The target was dihydropteroate synthase from Bacteroidota, with the sequence: MIINCAGSLLHLKEPKIMGIVNLTPDSFYDGGKLCSEYKILQHIETLLNEGSDFIDIGGCSTRPGSKSVTEKEEIKRVIKPIRIIIKNFPNIRISIDTFRSEVARIAVEEGVIMINDISGGKFDKNMFPLLGKLKIPYVLNHMIGIPENMQKNTYYHENIITEINNFFSERIYYLKKYGIQDIILDPGFGFGKTLEQNFKLLKHLSLLGFQDYPILVGISRKSMIKFILKTSYEESLNATSIIHTIALLNGSKFLRVHDVKEAVECIKLVQYYKKIL

The starting design was a 94-residue minibinder, with the sequence: SKEQDELLEQLAVNLYQVMKAYRDGDEEQAAKSIKNLADFIENTKFKEGKQAKAFLKMYEKWKKNPELADEMEAAVVKLVLAVYERVAEFDAKD

A model of the two together, with the target as the first chain:
Amino acid sequence: MIINCAGSLLHLKEPKIMGIVNLTPDSFYDGGKLCSEYKILQHIETLLNEGSDFIDIGGCSTRPGSKSVTEKEEIKRVIKPIRIIIKNFPNIRISIDTFRSEVARIAVEEGVIMINDISGGKFDKNMFPLLGKLKIPYVLNHMIGIPENMQKNTYYHENIITEINNFFSERIYYLKKYGIQDIILDPGFGFGKTLEQNFKLLKHLSLLGFQDYPILVGISRKSMIKFILKTSYEESLNATSIIHTIALLNGSKFLRVHDVKEAVECIKLVQYYKKIL
Amino acid sequence: SKEQDELLEQLAVNLYQVMKAYRDGDEEQAAKSIKNLADFIENTKFKEGKQAKAFLKMYEKWKKNPELADEMEAAVVKLVLAVYERVAEFDAKD
């Protein structure tokens, strides 16, 4: 299984790690911007040294209580950090988290190689046409939603796996009509799903996309873990590693994680385990 | 209209921030983003919508009883689905 990352082929024989980096609203805005910039670069360097293959940059939000961020303002706040990061780490693989096609277009011009859009193109009609012009991977996210071909306001489908596969099949059909080839499937753990649905999804992860597409799993420190074990966010690392191990055994090719070092350890042990006949 | 497009986009931005916080398992950011979403809806014409009223009512309950976290999330999901539907209808008319 291979994906084309902006003209560079990436083999997915071994699972890959996507480290989460959340930018603060004022990381480059206040009088201490050099200190904030240094801390961000230090954090990214740590994740890369630990073995992260990708960095997912969560979009900047505005200050609490301020107006919603316009397209122009999102560009201004997101592109400068990306530019600085790429200047300091020229070989970094960045995924941009945005629903706005114009933000994505500019980020790719700056050297971003993946788009992560949890709206699945639903918030910006120009996202899929843009992706058809680009040669980069797109993460197709599922939420509890109604694909265009299903009846609205009816939930006769009791099997979450069938529902998600119907959604993926329809969205993939449209993505391919726009010429988008490198698609990564994210089943959307946690959001809009019950505890039972999340564990059913984890158990049957290998059934998603009929094994034609790499599966990305983001379950790091999530409520589904904390509810079962009654642990805090800070105490969920061990449980996260256990669930990551299960996801890897069930065929995950990407782990989107807070804790890169521990995820690398999971991958190394699972890969060795799988070599044993 | 241009004004309608801008308001719908602002609603999408606020929803997207809540969705990101849920995807990342960041409960503190989720709470902040839900508050921002509620404030935005209260100060716009969206507050008169059926799903927006249901969301605001659940938000007030959830503030008093954080055990309603699943119900609060379900209210967000319903808003996202309603916005998806509105965006699709608007695009079809253009």
């Amino acid at each position: 299984m291979i994906i084309n990352c902006a003209g560079s082929l990436l083999h997915l024989k071994e699972p890959k790690i996507m480290g989460i980096v959340n930018l603060t609203p004022d990381s480059f805005y206040d009088g201490g911007k050099l200190c904030s910039e240094y801390k961000i670069l230090q954090h990214i360097e740590t994740l890369l040294n630990e073995g992260s293959d990708f960095i997912d940059i969560g979009g900047c939000s505005t200050r609490p209580g301020s107006k919603s961020v316009t397209e122009k303002e999102e560009i201004k706040r997101v592109i400068k950090p990306i530019r600085i990061i790429i200047k300091n780490f020229p070989n970094i693989r960045i995924s941009i988290d945005t629903f706005r096609s114009e933000v994505a277009r500019i980020a790719v011009e700056e050297g971003v190689i993946m788009i992560n859009d949890i709206s699945g193109g639903k918030f910006d009609k120009n996202m899929f046409p843009l992706l058809g012009k680009l040669k980069i991977p797109y993460v197709l996210n599922h939420m509890i939603g109604i694909p265009e071909n299903m009846q609205k306001n009816t939930y006769y489908h009791e099997n979450i796996i069938t529902e998600i596969n119907n959604f993926f099949s329809e969205r993939i059909y449209y993505l391919k009509k726009y010429g988008i080839q490198d698609i990564i499937l994210d089943p959307g753990f946690g959001f809009g799903k019950t505890l039972e649905q999340n564990f059913k999804l984890l158990k049957h992860l290998s059934l998603l996309g009929f094994q034609d597409y790499p599966i990305l799993v983001g379950i790091s420190r999530k409520s589904m873990i904390k509810f079962i074990l009654k642990t805090s966010y800070e105490e969920s690392l061990n449980a996260t590693s256990i669930i990551h191990t299960i996801a890897l055994l069930n065929g995950s090719k990407f782990l989107r994680v807070h804790d890169v070092k521990e995820a690398v350890e999971c991958i190394k042990l699972v890969q060795y385990y799988k070599k044993i006949l | 209209s241009k004004e309608q497009d801008e308001l719908l986009e602002q609603l999408a931005v606020n929803l997207y921030q809540v969705m990101k916080a849920y995807r990342d398992g960041d409960e503190e950011q989720a709470a902040k983003s839900i508050k921002n979403l509620a404030d935005f809806i209260e100060n716009t014409k969206f507050k008169e919508g059926k799903q927006a009223k249901a969301f605001l009512k659940m938000y007030e309950k959830w503030k008093k009883n954080p055990e309603l976290a699943d119900e609060m999330e379900a209210a967000v999901v319903k808003l996202v689905l309603a916005v998806y539907e509105r965006v699709a209808e608007f695009d079809a008319k253009d």

The site combined a hydrophobic surface, including target residues F99, I118, F123, M143 and F191, with a largely polar loop around S68 and charged residues such as D97, R100 and R256. Helix 1 of the binder supplied most of the contacts, supported by helices 2 and 4. All structures and binding effects described here were predicted by computation rather than measured in the laboratory. Each mutant was compared with its parent sequence, the best design available at that point.

The M19H replacement altered a helix 1 methionine that lay against target I118, F123, M143 and F191. The substitution greatly reduced predicted affinity and was discarded. Histidine still touched I118 and F191 but no longer reached F123 or M143. A shorter, more polar side chain probably suited this hydrophobic pocket poorly, and new polar contacts from binder Q17 and K20 did not appear to compensate.

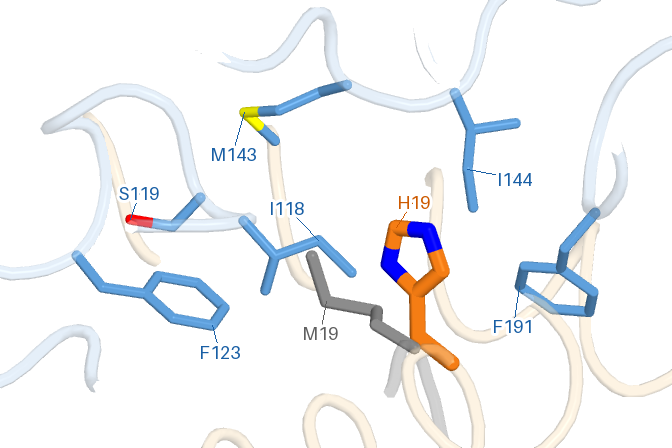
M19H among target I118, F123, M143 and F191, with the old side chain in gray, the new one in orange and target residues in blue. The close-ups each come from a single predicted structure, whose polar contacts are dashed; the description keeps to bonds found in a majority of the models.

In D24W+V77I, the original aspartate had formed a salt bridge with target R256 and a backbone hydrogen bond to H258, while the helix 4 valine had touched target I144 and F191. The pair yielded a looser predicted binder and was set aside. Tryptophan rested against R256 without either polar interaction, and isoleucine met target F191 and G192. Loss of the charge pair was a plausible cause, although neither replacement was tested alone.

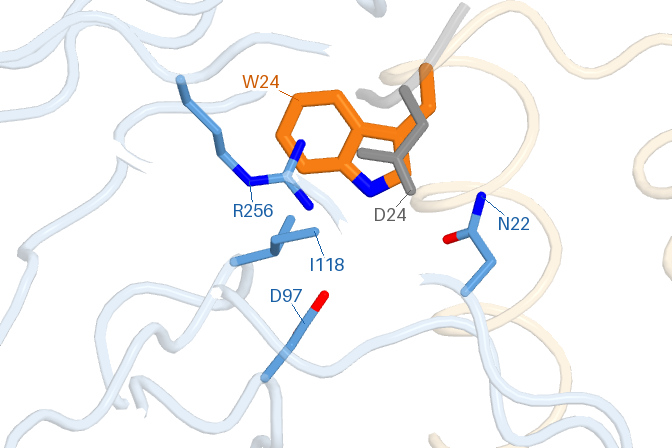
D24W with target N22, D97, I118 and R256.

Q10E changed a helix 1 glutamine that rested against target S68. The modelled interaction kept the strength of the parent sequence, which was retained. Glutamate preserved the contact and added a hydrogen bond to S68, perhaps worth little more than the bonds to water it displaced.

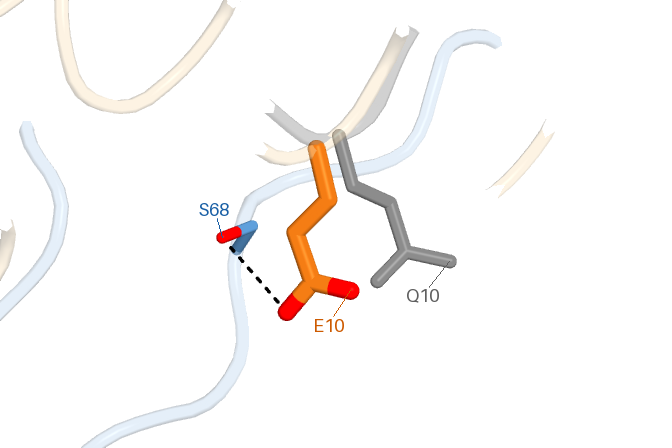
Q10E beside target S68.

M19F placed an aromatic ring where methionine had contacted target I118, F123, M143 and F191. Its computed effect on binding was unfavorable, and methionine was kept. Phenylalanine touched target M143, I144 and F191 but left I118 and F123, while binder Y16 lost its contact with F123 and its hydrogen bond to the I118 backbone. The pocket thus seemed to need the flexible shape of methionine as well as its hydrophobicity.

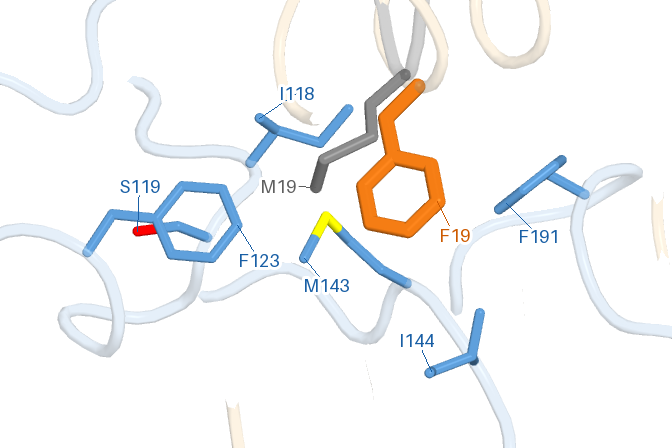
M19F among target I118, F123, M143, I144 and F191.

V13W enlarged a helix 1 valine that touched target S68 and F99. The substitution enhanced predicted affinity, and this mutant became the parent sequence. Tryptophan kept those contacts and extended to target V69 and E74, suggesting that its broad ring covered surface beyond the reach of valine.

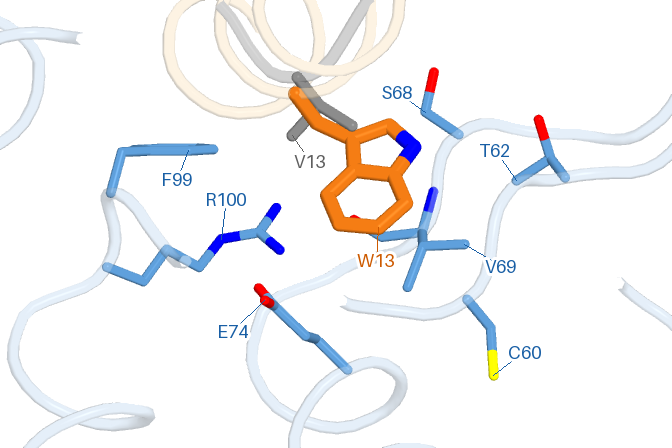
V13W with target S68, V69, E74 and F99.

R23Y+V80H replaced a helix 1 arginine, which paired with target D97 and lay against I118, M143 and the like-charged R256, and a helix 4 valine touching target I144. Together they yielded a looser binder in the model and were not kept. Tyrosine formed hydrogen bonds to target N116, N141 and D186, and histidine touched target F123 and I144. Burying polar groups may have cost more than these contacts returned, but the two effects could not be separated.

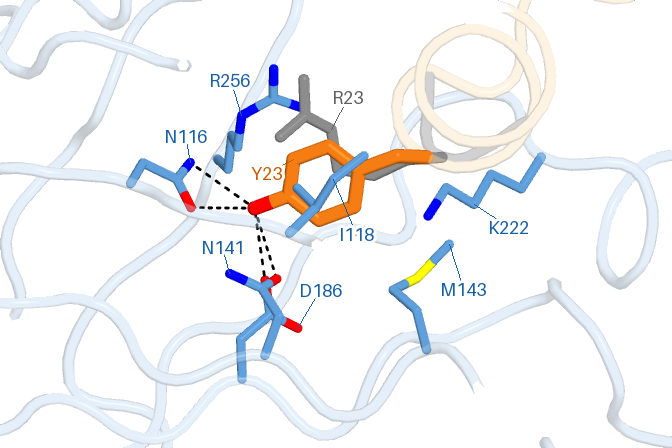
R23Y among target N116, I118, N141, D186 and R256.

Q10S shortened the glutamine that leaned on target S68. The predicted interaction was about as strong as that of the parent sequence, so glutamine stayed. Serine only grazed S68, which, taken with Q10E, implied that little depended on this contact.

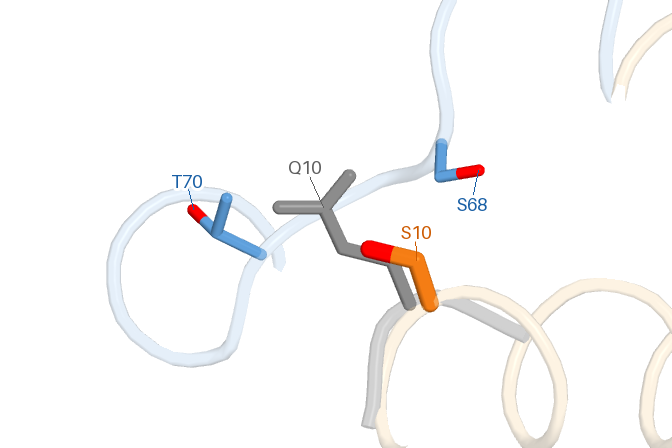
Q10S beside target S68 and T70.

In N36H+D94P, the helix 2 asparagine had formed hydrogen bonds with target T62, R63 and G65, mainly through their backbones, whereas the C-terminal aspartate had no stable partner. The predicted effect on binding was negligible, and neither change was carried forward. Histidine simply lay against T62, and proline made no lasting contact. The hydrogen bonds to this loop appeared dispensable, unless proline offset their loss.

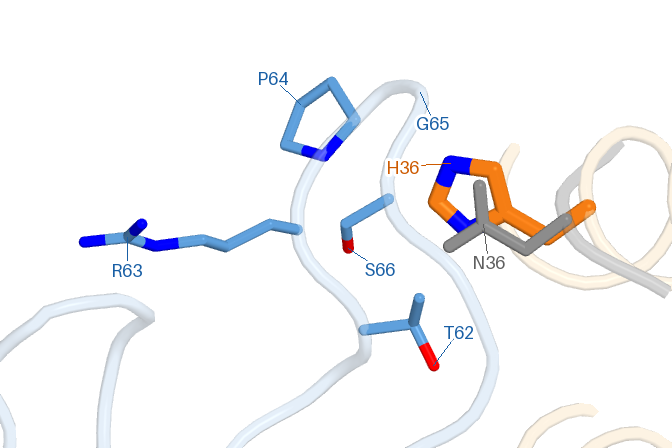
N36H beside the target loop from T62 to S66.

Y16R replaced a helix 1 tyrosine that sat among target T98, F99, I118 and F123, with hydrogen bonds to D97 and the I118 backbone. The substitution sharply reduced predicted affinity and was rejected. Arginine formed a salt bridge with target E74 but kept only F99 of the former partners. A flexible, charged chain probably could not stand in for a ring that both filled the pocket and satisfied its polar groups.

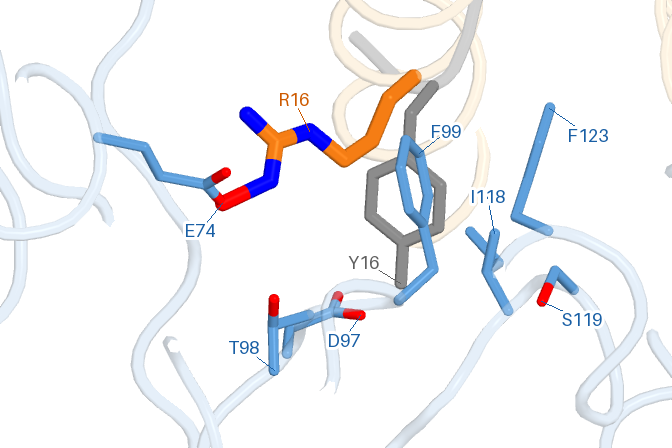
Y16R with target E74, D97, F99, I118 and F123.

D94N removed the side-chain charge of the terminal aspartate, which had no persistent contact with the target. It yielded a tighter predicted binder and joined V13W in the parent sequence. Asparagine only brushed target K125; elsewhere, binder L81 gained a contact with target P147 and binder V83 drew away from target F123. These small shifts did not clearly explain the gain.

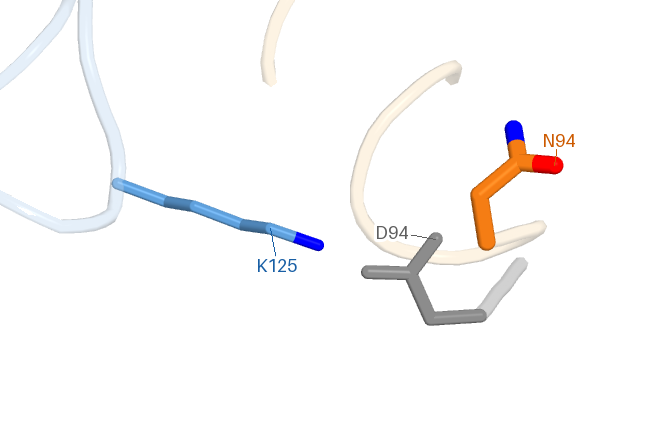
D94N near target K125.

Y16R was then made in the parent sequence carrying N94, where tyrosine still engaged target D97, T98, F99, I118 and F123. The modelled interaction lost much of its strength, and tyrosine was retained. Arginine again paired with target E74 and touched F99, this time also bonding to the D97 backbone. The repeated result suggested that added polar contacts could not replace the aromatic packing.

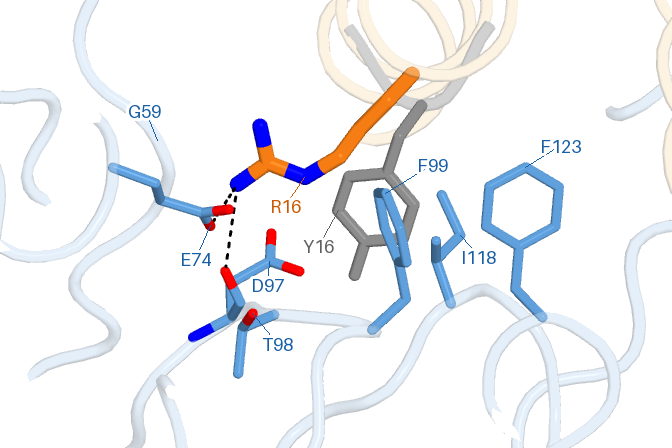
Y16R among target G59, E74, D97, T98 and F99.

Y22I exchanged a helix 1 tyrosine that lay against target F191. Its predicted effect on binding was unfavorable, leaving the parent sequence unchanged. Isoleucine also touched F191, so no lost partner explained the result; an aromatic ring may simply have fitted the phenylalanine better than a branched chain did.

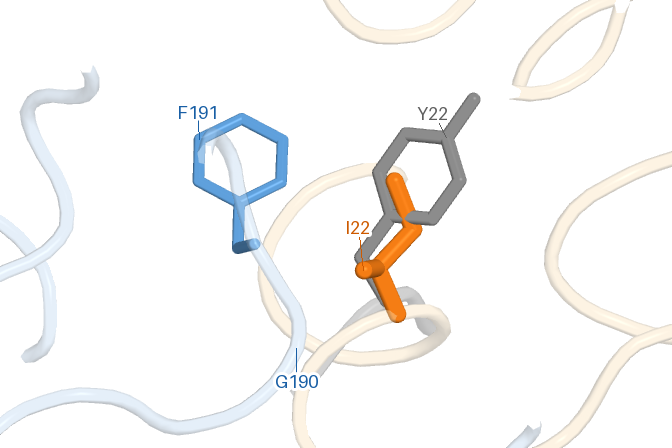
Y22I beside target G190 and F191.

W13Y+K20Q altered the tryptophan covering target S68, V69, E74 and F99, and a helix 1 lysine that bonded to the target G59 backbone and touched D97 and I118. The pair was neutral with respect to predicted affinity and was not adopted. Tyrosine exchanged E74 for target R100, while glutamine formed a hydrogen bond to D97 and stayed against I118. Each plausibly preserved much of its predecessor's role.

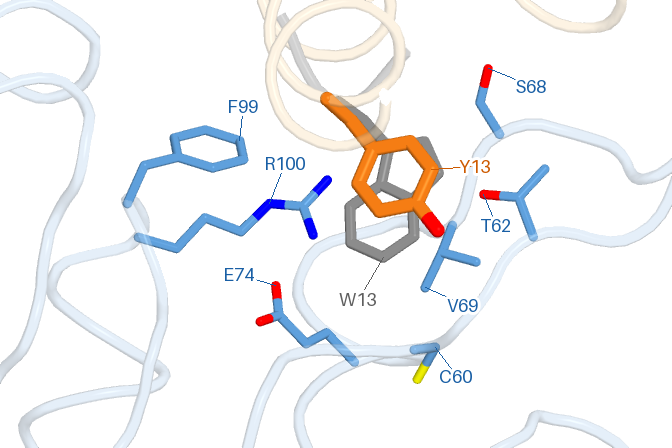
W13Y with target S68, V69, E74, F99 and R100.

E9D+V83A shortened a helix 1 glutamate paired with target R100 and a helix 4 valine in marginal contact with target F123. The mutant was predicted to bind more tightly and became the parent sequence. Aspartate kept the salt bridge, alanine remained at the fringe of F123, and binder M19 lost its contact with that ring. The contacts offered no clear explanation, and neither replacement could be credited alone.

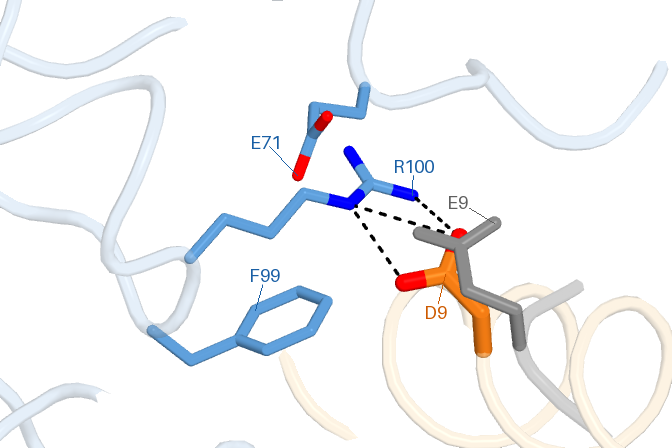
E9D with target E71, F99 and R100.

In W13Y+V76L, the tryptophan had rested on target S68, V69, E74 and F99, and the helix 4 valine on target F191. The computed interaction matched the parent sequence in strength, and neither replacement was kept. Tyrosine again reached target R100 instead of E74, and leucine remained on F191. Either aromatic residue therefore seemed acceptable at position 13, although tyrosine was tested only in combination.

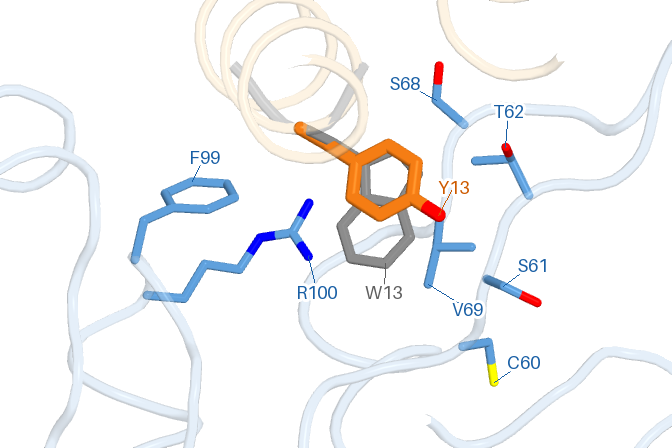
W13Y among target S61, S68, V69, F99 and R100.

R23M removed the arginine that formed a salt bridge with target D97 and pressed against I118 and R256. It had no appreciable effect on predicted binding, and arginine stayed. Methionine touched target I118, G188 and F191 and preserved a backbone hydrogen bond to target K222. Nonpolar packing and removal of the arginine's charge from beside R256 may have balanced the lost salt bridge.

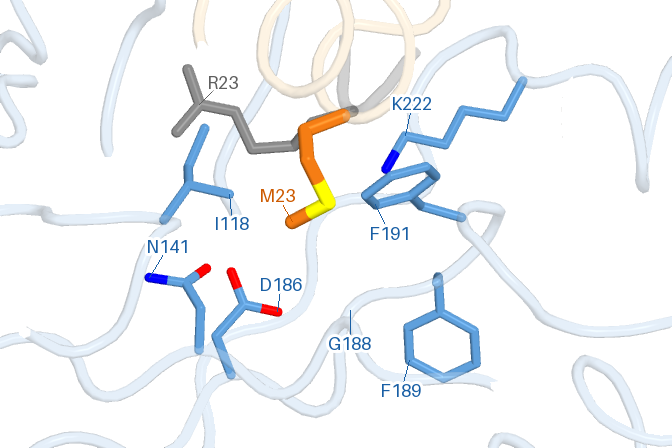
R23M among target I118, G188, F191 and K222.

The best design of the series carried E9D+V13W+V83A+D94N. It ranked far above the starting design in predicted binding, had a confidently modelled interface, and had the sequence: SKEQDELLDQLAWNLYQVMKAYRDGDEEQAAKSIKNLADFIENTKFKEGKQAKAFLKMYEKWKKNPELADEMEAAVVKLVLAAYERVAEFDAKN

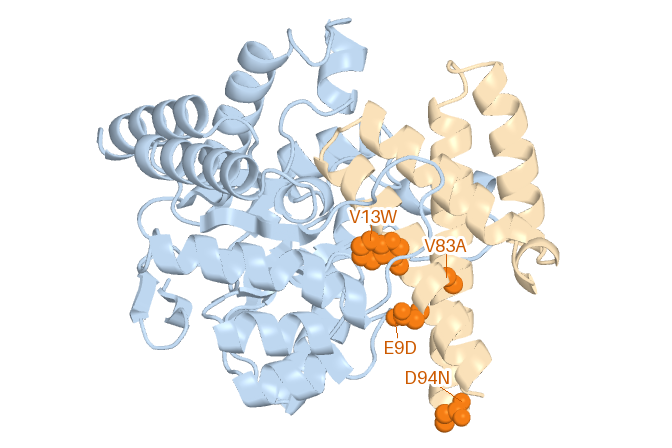
The final complex, with the target in pale blue, the binder in pale orange and side chains differing from the start as orange spheres.

Taken together, the predictions favored an interface carried by aromatic and hydrophobic side chains on helix 1. They preferred tyrosine at binder position 16, packed among target T98, F99 and I118 and bonded to D97; flexible methionine at 19, among target I118, M143 and F191; a large aromatic residue at 13, over target V69 and F99; and tyrosine over isoleucine at 22. Acidic residues at binder positions 9 and 24 complemented target R100 and R256, although the evidence came from paired replacements. Binder N94, and D9 together with A83, were also favored, for reasons the contacts left open.

Binder position 10 tolerated glutamate or serine and position 23 accepted methionine, while changes at 20, 36 and 76 were neutral within the pairs tested. The predictions argued against arginine at 16, histidine or phenylalanine at 19, and the combinations D24W+V77I and R23Y+V80H. More generally, they favored preserving a close fit to the target's hydrophobic surface over adding hydrogen bonds or salt bridges at its expense.